Q: Which surface does the antibody Fv cover on the SKP1 component POZ domain-containing protein from Papaver atlanticum?
The target, possibly one domain of the protein: MSAAPAKMITLNSSDEESFVIEESIALQSKTLEHMITDKEIDENTIIYLTKYIRGNTLAKVIAYLNKHGEAEIGNEDKKIWGAQFMKFDVRTNTKLLFDMSMAAYFLNIKGLMDLKDKK
The starting Fv: VH: EVQLLESGGGLVQPGGSLRLSCAASGISSLRNLEMYWVRQAPGKGLEWIGSILTIPIDITYYADSAKGRFTISRDNSKNTLYLQMNSLRAEDTAVYYCAREDLFPEEPNSLWGQGTLVTVSS VL: DIQMTQSPSSLSASVGDRVTITCQASESVESNYLAWYQQKPGKAPKLLIYRASRLESGVPSRFSGSGSGTDFTLTISSLQPEDFATYYCQQDYVDFGTPYTFGGGTKVEIK

In silico complex, binder last:
């Protein structure tokens, strides 16, 4: 179904990397949802994720959000993908895993919080 | 107009315990904040002691000087932050400040209380 | 933990003087998360500068911050009577759980 262009949100990481995502993808985060609904956000508005969420961490969070925003993927396929997604980081990148866990809490992304708990 | 007010300071003997309170007024909740304690010994500089992050869960972390002896907690129904200090030593004598910052502000909105004096002396 | 070394520890200056205070970090400060605070006797610290060079709202423009990496500077272009105080730098981000380390302070006194 072709409709009006998707509304885009710009996120700026703590180390000032910029990421552009669809608003609908951002709404998987309760924190971002509150910021979006509490402010008059337009396509020029930048959300600053000050202090705790680096660009490399935010990139992986966004990869997670994009996958779980795909309408055609069933819950079991998301679970399988999520397990593989987390497997990559467990043994060789403990800092990134920790940073991802903290980002999930800061951004209140339930699916991502639940996924890390299954390790 | 948000304000922080510390209380509970006083004179205590070495080995004793004391609980400080930091009451927040002018806000409805202590959620989505970092709150922290900073102390200043007489004639000395500022020392961060520990923080609480009030995200979906409470996460606390402490300076080495406080680990194992001090505990930060909060009561959101009273908009109050606490610092429980145990096994106090003379070097814990200081003015204790509480402070807060919103998470992810475009500009910092750091807010500090006026401080409360803790004296640890025989 | 990052150590923050301020210089000088104290200085004497007259109203109208240009004052420069330095802060050196033992490791590079992440993304310039360095703050400068002013503290007067018996009062809580007051934020002046954040992110190394950004002026907090309501702070006079005679205050400025500069630097990056390990070396940072607070400058008061024309000292005023109300500026006699102690100044602290603080690193306030590296990684989650990292201490908010303050410098030792610089006391600015009347000459």
């Amino acid at each position: 179904m072709s409709a009006a262009p998707a509304k885009m949100i710009t996120l700026n990481s703590s180390d000032e990397e910029s990421f552009v995502i669809e608003e609908s993808i951002a709404l998987q985060s309760k924190t971002l949802e509150h910021m979006i609904t509490d402010k008059e956000i337009d396509e020029n508005t930048i959300i600053y994720l000050t202090k705790y969420i680096r660009g490399n961490t935010l990139a992986k969070v966004i990869a997670y959000l994009n996958k779980h925003g795909e309408a055609e993927i069933g819950n079991e396929d998301k679970k399988i993908w999520g397990a593989q997604f987390m497997k990559f980081d467990v043994r060789t990148n403990t800092k990134l895993l920790f940073d991802m866990s903290m980002a999930a809490y800061f951004l209140n992304i339930k699916g991502l919080m639940d996924l890390k708990d299954k390790k | 107009e948000v304000q922080l007010l510390e209380s509970g300071g006083g004179l205590v003997q070495p080995g004793g315990s004391l609980r400080l309170s930091c009451a927040a007024s002018g806000i409805s909740s202590l959620r989505n904040l970092e709150m922290y304690w900073v102390r200043q010994a007489p004639g000395k500089g500022l020392e961060w002691i520990g923080s609480i992050l009030t995200i979906p869960i409470d996460i606390t972390y402490y300076a080495d000087s406080a680990k194992g002896r001090f505990t930060i907690s909060r009561d959101n129904s009273k908009n109050t932050l606490y610092l429980q200090m145990n096994s106090l030593r003379a070097e814990d004598t200081a003015v204790y400040y509480c402070a807060r910052e919103d998470l992810f502000p475009e500009e910092p909105n750091s807010l500090w209380g006026q401080g409360t004096l803790v004296t640890v002396s025989s | 933990d990052i150590q923050m070394t301020q210089s000088p520890s104290s200085l004497s200056a007259s109203v109208g003087d240009r004052v420069t205070i330095t802060c050196q970090a033992s490791e590079s400060v992440e993304s310039n998360y360095l703050a400068w605070y002013q503290q007067k006797p018996g009062k809580a610290p007051k934020l002046l500068i954040y992110r190394a060079s950004r002026l907090e709202s309501g702070v006079p423009s005679r205050f400025s911050g500069s630097g990056s990496g390990t070396d940072f500077t607070l400058t008061i272009s024309s000292l005023q009577p109300e500026d006699f105080a102690t100044y602290y730098c603080q690193q306030d981000y590296v990684d989650f759980g990292t201490p908010y380390t303050f410098g030792g302070g610089t006391k600015v006194e009347i000459k």

A: It covers the target's loop around Lys51 and Tyr52, a helical patch containing Met102, Tyr105 and Phe106, and nearby charged residues such as Glu16 and Arg54. Numbering runs sequentially along each chain rather than following an antibody scheme. All structures and binding verdicts here come from prediction, not measurement.

Q: The first candidate combines heavy-chain Leu53Met with light-chain Arg51Lys and Arg54Leu. How does it compare with the start?

A: It ranks lower, so the start remains the incumbent. Heavy-chain Met53 still rests against target Tyr52 and Phe106, and adds a backbone hydrogen bond to Tyr105. Light-chain Lys51 keeps the salt bridge to target Glu16, but Leu54 cannot. That lost charge pair is a plausible cost, though it is not isolated.

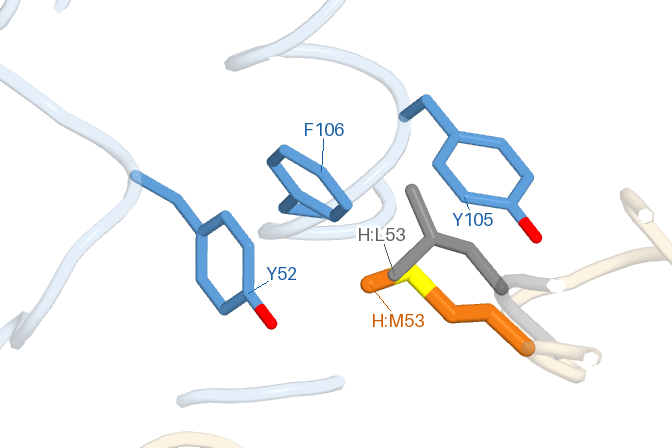
Heavy-chain Leu53Met is shown by target Tyr52, Tyr105 and Phe106, with the old side chain gray, the new one orange and target residues blue. These views use one predicted model apiece and draw its polar contacts as dashes; the text counts only contacts that most of the models share.

Q: What about light-chain Tyr33Thr alone, in CDR-L1?

A: It is predicted to impair binding severely. The tyrosine lies against target Ser14, Thr50 and Lys51 and hydrogen-bonds to the backbone of Ser14 and Lys51. With threonine, the complex cannot be modelled reliably. The shorter side chain presumably cannot bridge these two target loops.

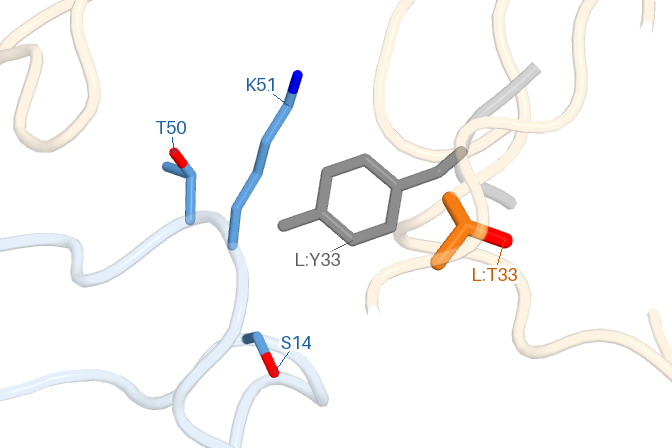
Light-chain Tyr33Thr is shown with target Ser14, Thr50 and Lys51.

Q: And heavy-chain Ile55Phe with light-chain Glu30Val and Arg51Gln?

A: This candidate ranks much lower. In the incumbent, heavy-chain Ile55 touches target Phe106, while light-chain Glu30 and Arg51 pair with target Arg54 and Glu16. The mutations remove both charges and add bulk, but the new pose is too uncertain to show which matters.

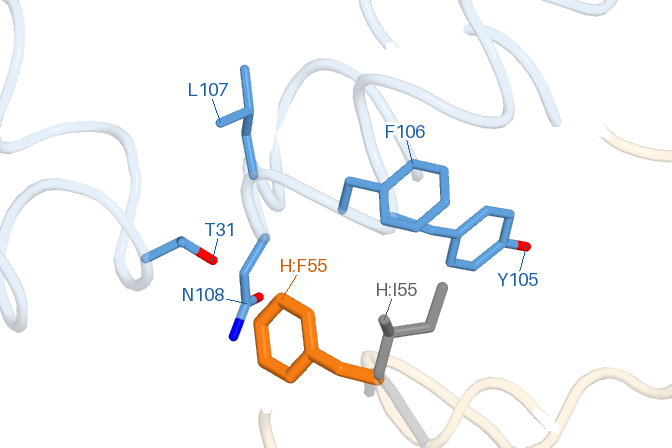
Heavy-chain Ile55Phe, overlaid on the earlier design's pose, appears near target Thr31, Tyr105, Phe106 and Asn108.

Q: How do heavy-chain Ile55Val, Pro56Leu and Ile59Leu fare, all in CDR-H2?

A: Together they are predicted to boost binding, and the candidate becomes the incumbent. Heavy-chain Val55 keeps target Phe106 and gains packing and a backbone hydrogen bond with Tyr105. Leu56 retains the proline's contact with target Asn108 but not Tyr105, which the previously unengaged position 59 now reaches. The loop seems to fit the aromatic patch better, although heavy-chain Glu101 loses its salt bridge to target Lys51.

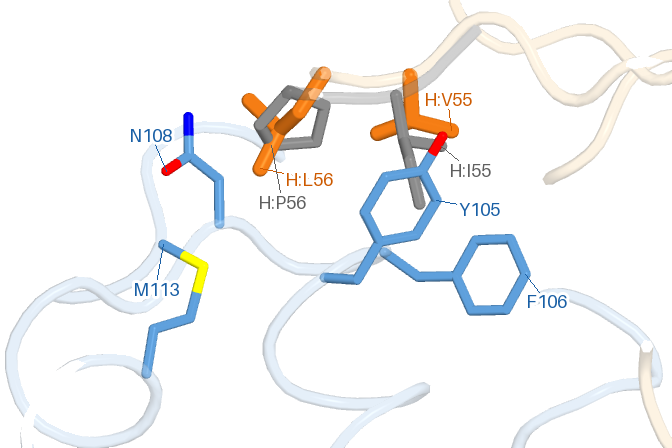
Heavy-chain Pro56Leu and Ile55Val are drawn beside target Tyr105, Phe106, Asn108 and Met113.

Q: What follows from heavy-chain Leu53Trp and Leu103Phe plus light-chain Tyr100Phe?

A: The set is predicted to diminish binding sharply. Both heavy-chain leucines sit against target Phe106, and light-chain Tyr100 hydrogen-bonds to target Lys51 and Tyr52. Larger rings might crowd the patch, and phenylalanine lacks the tyrosine's hydroxyl, but no dependable pose emerges to check either idea.

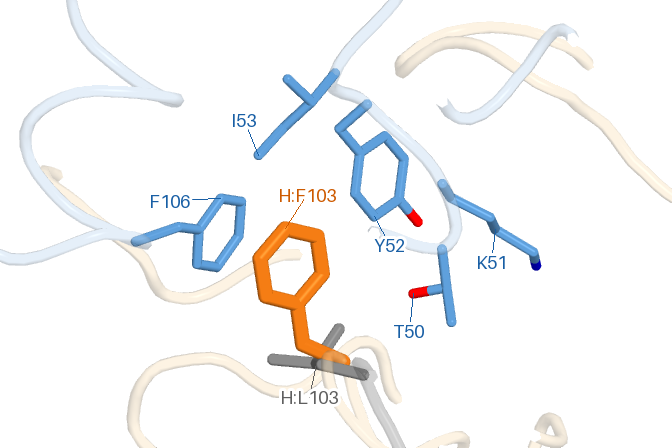
Heavy-chain Leu103Phe is shown among target Thr50, Lys51, Tyr52, Ile53 and Phe106.

Q: What if the light chain takes Tyr33Gln, Tyr93Asn and Tyr100His?

A: The candidate ranks far below the incumbent. Light-chain Gln33 hydrogen-bonds to the backbone of target Thr50 but gives up the ring's packing with Ser14 and Lys51. Position 93 makes only glancing contact before and after, and His100 loses the hydrogen bonds to target Lys51 and Tyr52. Given the threonine result, losing the ring at 33 probably contributes.

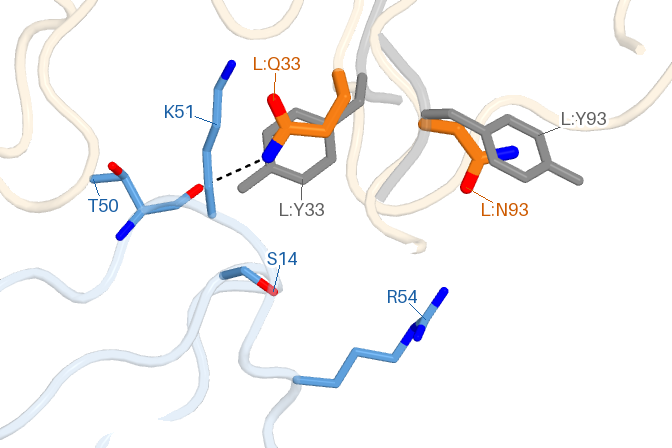
Light-chain Tyr33Gln and Tyr93Asn appear with target Ser14, Thr50, Lys51 and Arg54.

Q: How about heavy-chain Leu103Ala with light-chain Tyr33Arg and Phe96His?

A: They are predicted to impair binding greatly. Heavy-chain Leu103 normally covers target Thr50, Tyr52 and Phe106, and light-chain Phe96 meets target Tyr52 and Met102. Both mutations reduce hydrophobic surface, while light-chain Arg33 would put a positive charge near target Lys51. With no trustworthy model of the complex, these remain possibilities.

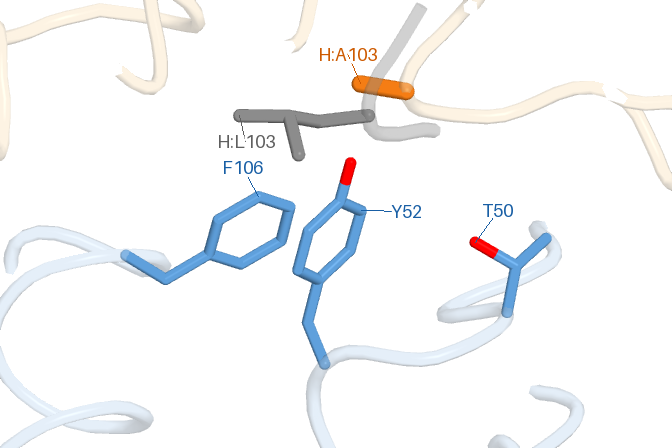
Heavy-chain Leu103Ala is drawn with target Thr50, Tyr52 and Phe106.

Q: What does light-chain Tyr100Phe do by itself?

A: It ranks about level, and the incumbent stays. The hydrogen bonds to target Lys51 and Tyr52 disappear, leaving a faint contact with Lys51. The hydroxyl therefore looks dispensable, which points to the heavy-chain mutations in the earlier candidate containing Tyr100Phe.

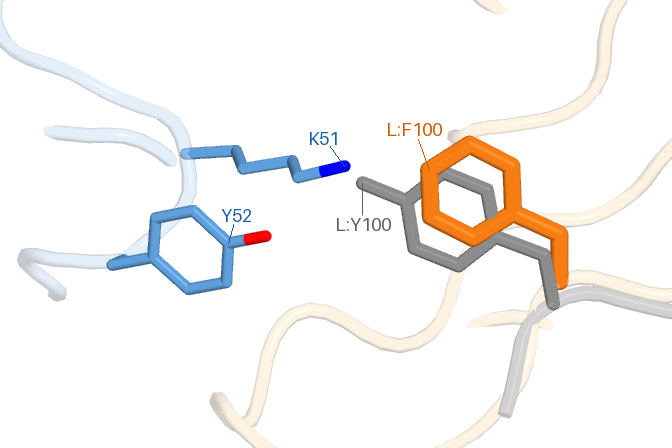
Light-chain Tyr100Phe is shown next to target Lys51 and Tyr52.

Q: And light-chain Ser31Gly, in CDR-L1?

A: This mutation is predicted to diminish binding. Serine only grazes target Asp15, and glycine makes no lasting contact. So small a change hardly explains the result, though glycine might loosen the loop carrying light-chain Tyr33.

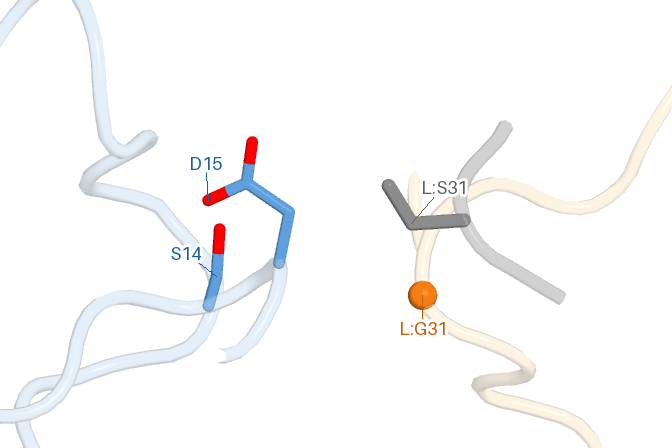
Light-chain Ser31Gly appears beside target Ser14 and Asp15.

Q: How does heavy-chain Pro105Lys, in CDR-H3, compare?

A: It ranks higher and becomes the incumbent. Proline brushes target Tyr48, and lysine brushes Tyr48 and Thr50 without forming a salt bridge. Elsewhere, heavy-chain Leu56 gains target Lys30 and His34, while several CDR-H2 contacts with target Tyr105 fade. The local contacts do not explain the gain, which may reflect a shift in how the heavy chain sits.

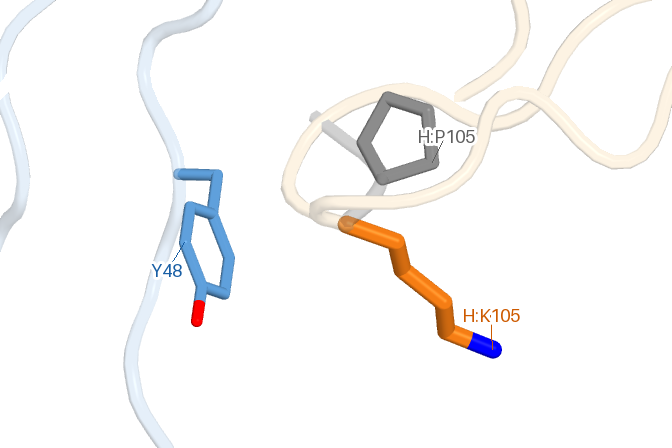
Heavy-chain Pro105Lys is shown near target Tyr48.

Q: What happens with heavy-chain Lys105Tyr and light-chain Tyr33Glu and Asp95Tyr?

A: The combination is predicted to impair binding heavily. Heavy-chain Tyr105 stays as peripheral as the lysine. Light-chain Glu33 holds target Lys51 but loses Ser14 and Thr50. Light-chain Tyr95 lies against target Lys95 and Phe98 and removes a likely repulsion from Asp99, but forfeits the aspartate's salt bridges to target Arg54 and Lys95. Either light-chain loss could be costly.

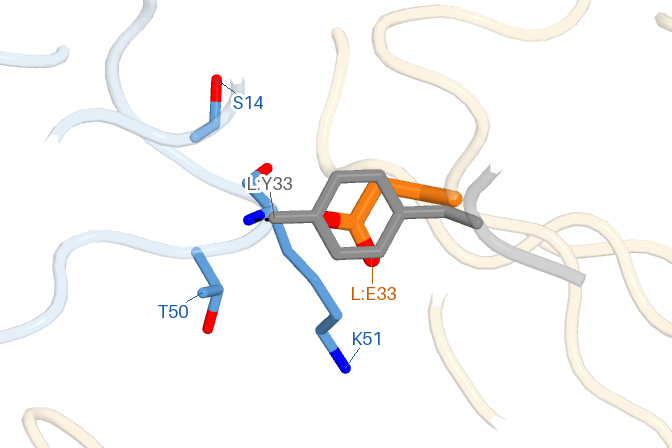
Light-chain Tyr33Glu is drawn with target Ser14, Thr50 and Lys51.

Q: And heavy-chain Leu56Val and Leu103Pro with light-chain Ser31Ile?

A: That candidate ranks much lower. The shorter heavy-chain Val56 keeps target Lys30 and Asn108 but loses His34. Heavy-chain Pro103 trades target Phe106 for Tyr52 and backbone hydrogen bonding with Thr50. Light-chain Ile31 touches target Ser14 as well as Asp15, placing a nonpolar group in a polar spot. The new contacts apparently do not compensate for what is lost.

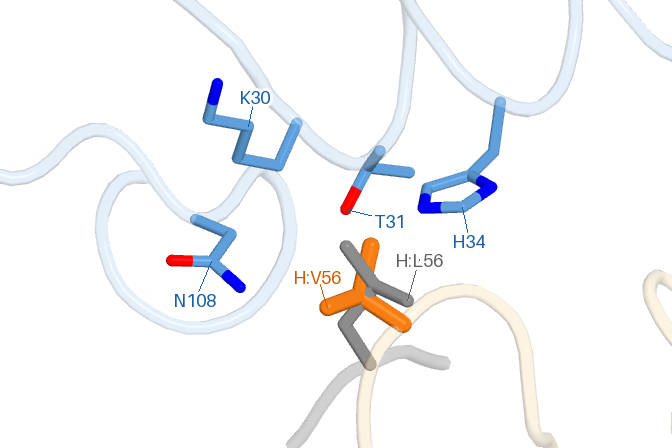
Heavy-chain Leu56Val is shown with target Lys30, Thr31, His34 and Asn108.

Q: What of heavy-chain Leu59Asn and Glu101Ala with light-chain Phe96Val?

A: They are predicted to diminish binding greatly. In the incumbent, heavy-chain Leu59 meets target Tyr105, heavy-chain Glu101 again pairs with target Lys51, and light-chain Phe96 nestles among target Tyr52, Phe98 and Met102. Each replacement is less suited to those partners, but the candidate's placement is too doubtful to apportion the loss.

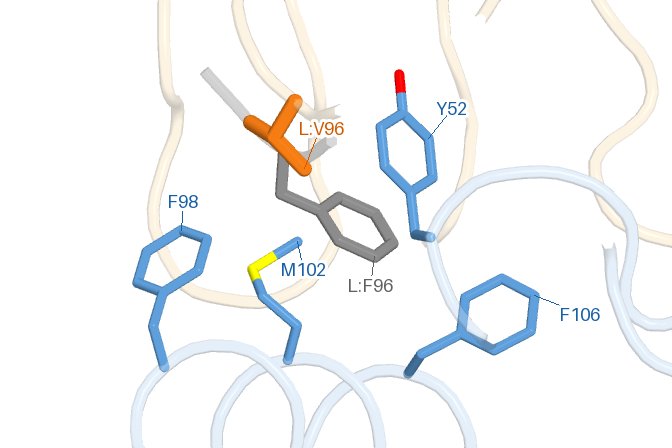
Light-chain Phe96Val appears among target Tyr52, Phe98, Met102 and Phe106.

Q: Where does heavy-chain Arg31Ile, in CDR-H1, rank?

A: Roughly even with the incumbent, which is kept. Arginine only skims target His34 and Asp38, and isoleucine has no stable partner. This edge position seems to contribute little despite the nearby acid.

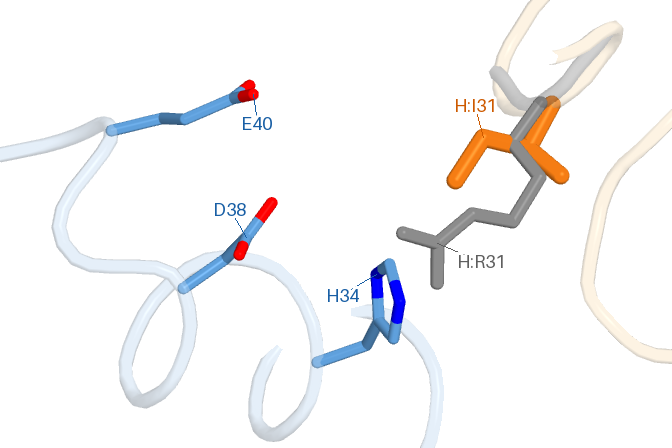
Heavy-chain Arg31Ile is drawn near target His34, Asp38 and Glu40.

Q: How about heavy-chain Leu56Ile with light-chain Val94Ser and Thr98Leu?

A: The set is predicted to improve binding and gives a new incumbent. Heavy-chain Ile56 keeps target Lys30, His34 and Asn108. Light-chain Ser94 retains its backbone hydrogen bond to target Lys51 and its contact with Tyr52, but sheds the packing with Lys51. Light-chain position 98 stays clear of the target. Nearby, light-chain Asp95 gains a backbone hydrogen bond to target Lys51, and Phe96 reaches target Ile53. CDR-L3 may be seated better, though no single mutation can be credited.

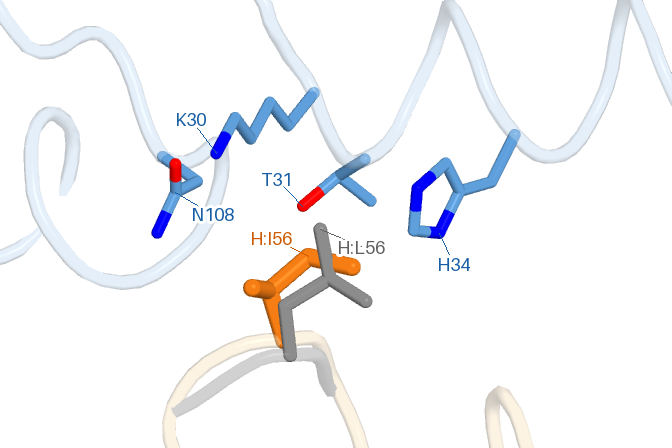
Heavy-chain Leu56Ile is shown with target Lys30, Thr31, His34 and Asn108.

Q: What does light-chain Arg51Lys, in CDR-L2, do alone?

A: Predicted binding is essentially unchanged, so the incumbent stands. Lysine preserves the salt bridge to target Glu16 while losing arginine's packing there, suggesting that the charge is enough. The first candidate's drop thus more likely came from its other mutations, although the background differs.

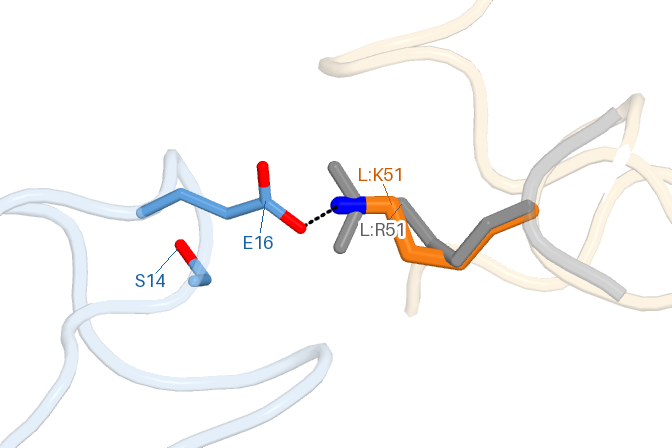
Light-chain Arg51Lys appears beside target Ser14 and Glu16.

Q: Which design is best overall?

A: The one carrying heavy-chain Ile55Val, Pro56Ile, Ile59Leu and Pro105Lys with light-chain Val94Ser and Thr98Leu. It ranks far higher than the start, and its interface is modelled with confidence.
Its sequence: VH: EVQLLESGGGLVQPGGSLRLSCAASGISSLRNLEMYWVRQAPGKGLEWIGSILTVIIDLTYYADSAKGRFTISRDNSKNTLYLQMNSLRAEDTAVYYCAREDLFKEEPNSLWGQGTLVTVSS VL: DIQMTQSPSSLSASVGDRVTITCQASESVESNYLAWYQQKPGKAPKLLIYRASRLESGVPSRFSGSGSGTDFTLTISSLQPEDFATYYCQQDYSDFGLPYTFGGGTKVEIK

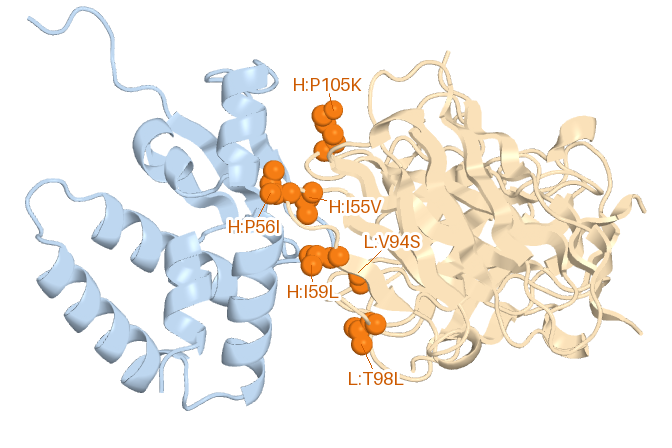
The final complex shows the target in pale blue and the binder in pale orange, with side chains that differ from the start as orange spheres.

Q: What does this target want from a binder?

A: The predictions favor surrounding the target's Lys51 loop with light-chain Tyr33, backbone hydrogen bonds from CDR-L3, and acids at heavy-chain 34 and 101 and light-chain 92. The tyrosine has the clearest support, since every candidate replacing it ranks far lower.

Around target Tyr52, Tyr105 and Phe106, they favor moderate aliphatic side chains at heavy-chain 53, 55, 59 and 103, joined by heavy-chain Phe104 and light-chain Phe96. Leucine or isoleucine at heavy-chain 56 reaches target Lys30, His34 and Asn108. At the rim, the preferred designs keep acids at light-chain 30 and 95 for target Arg54, and bases at light-chain 51 and 54 for target Glu16. Much of this rests on modelled contacts and grouped mutations.

Single mutations favor lysine over proline at heavy-chain 105 and serine over glycine at light-chain 31, while the hydroxyl of light-chain Tyr100 and the charge of heavy-chain Arg31 appear optional. The predictions argue against losing light-chain Tyr33, and against combinations that strip salt bridges, thin the hydrophobic contacts or put larger rings against target Phe106.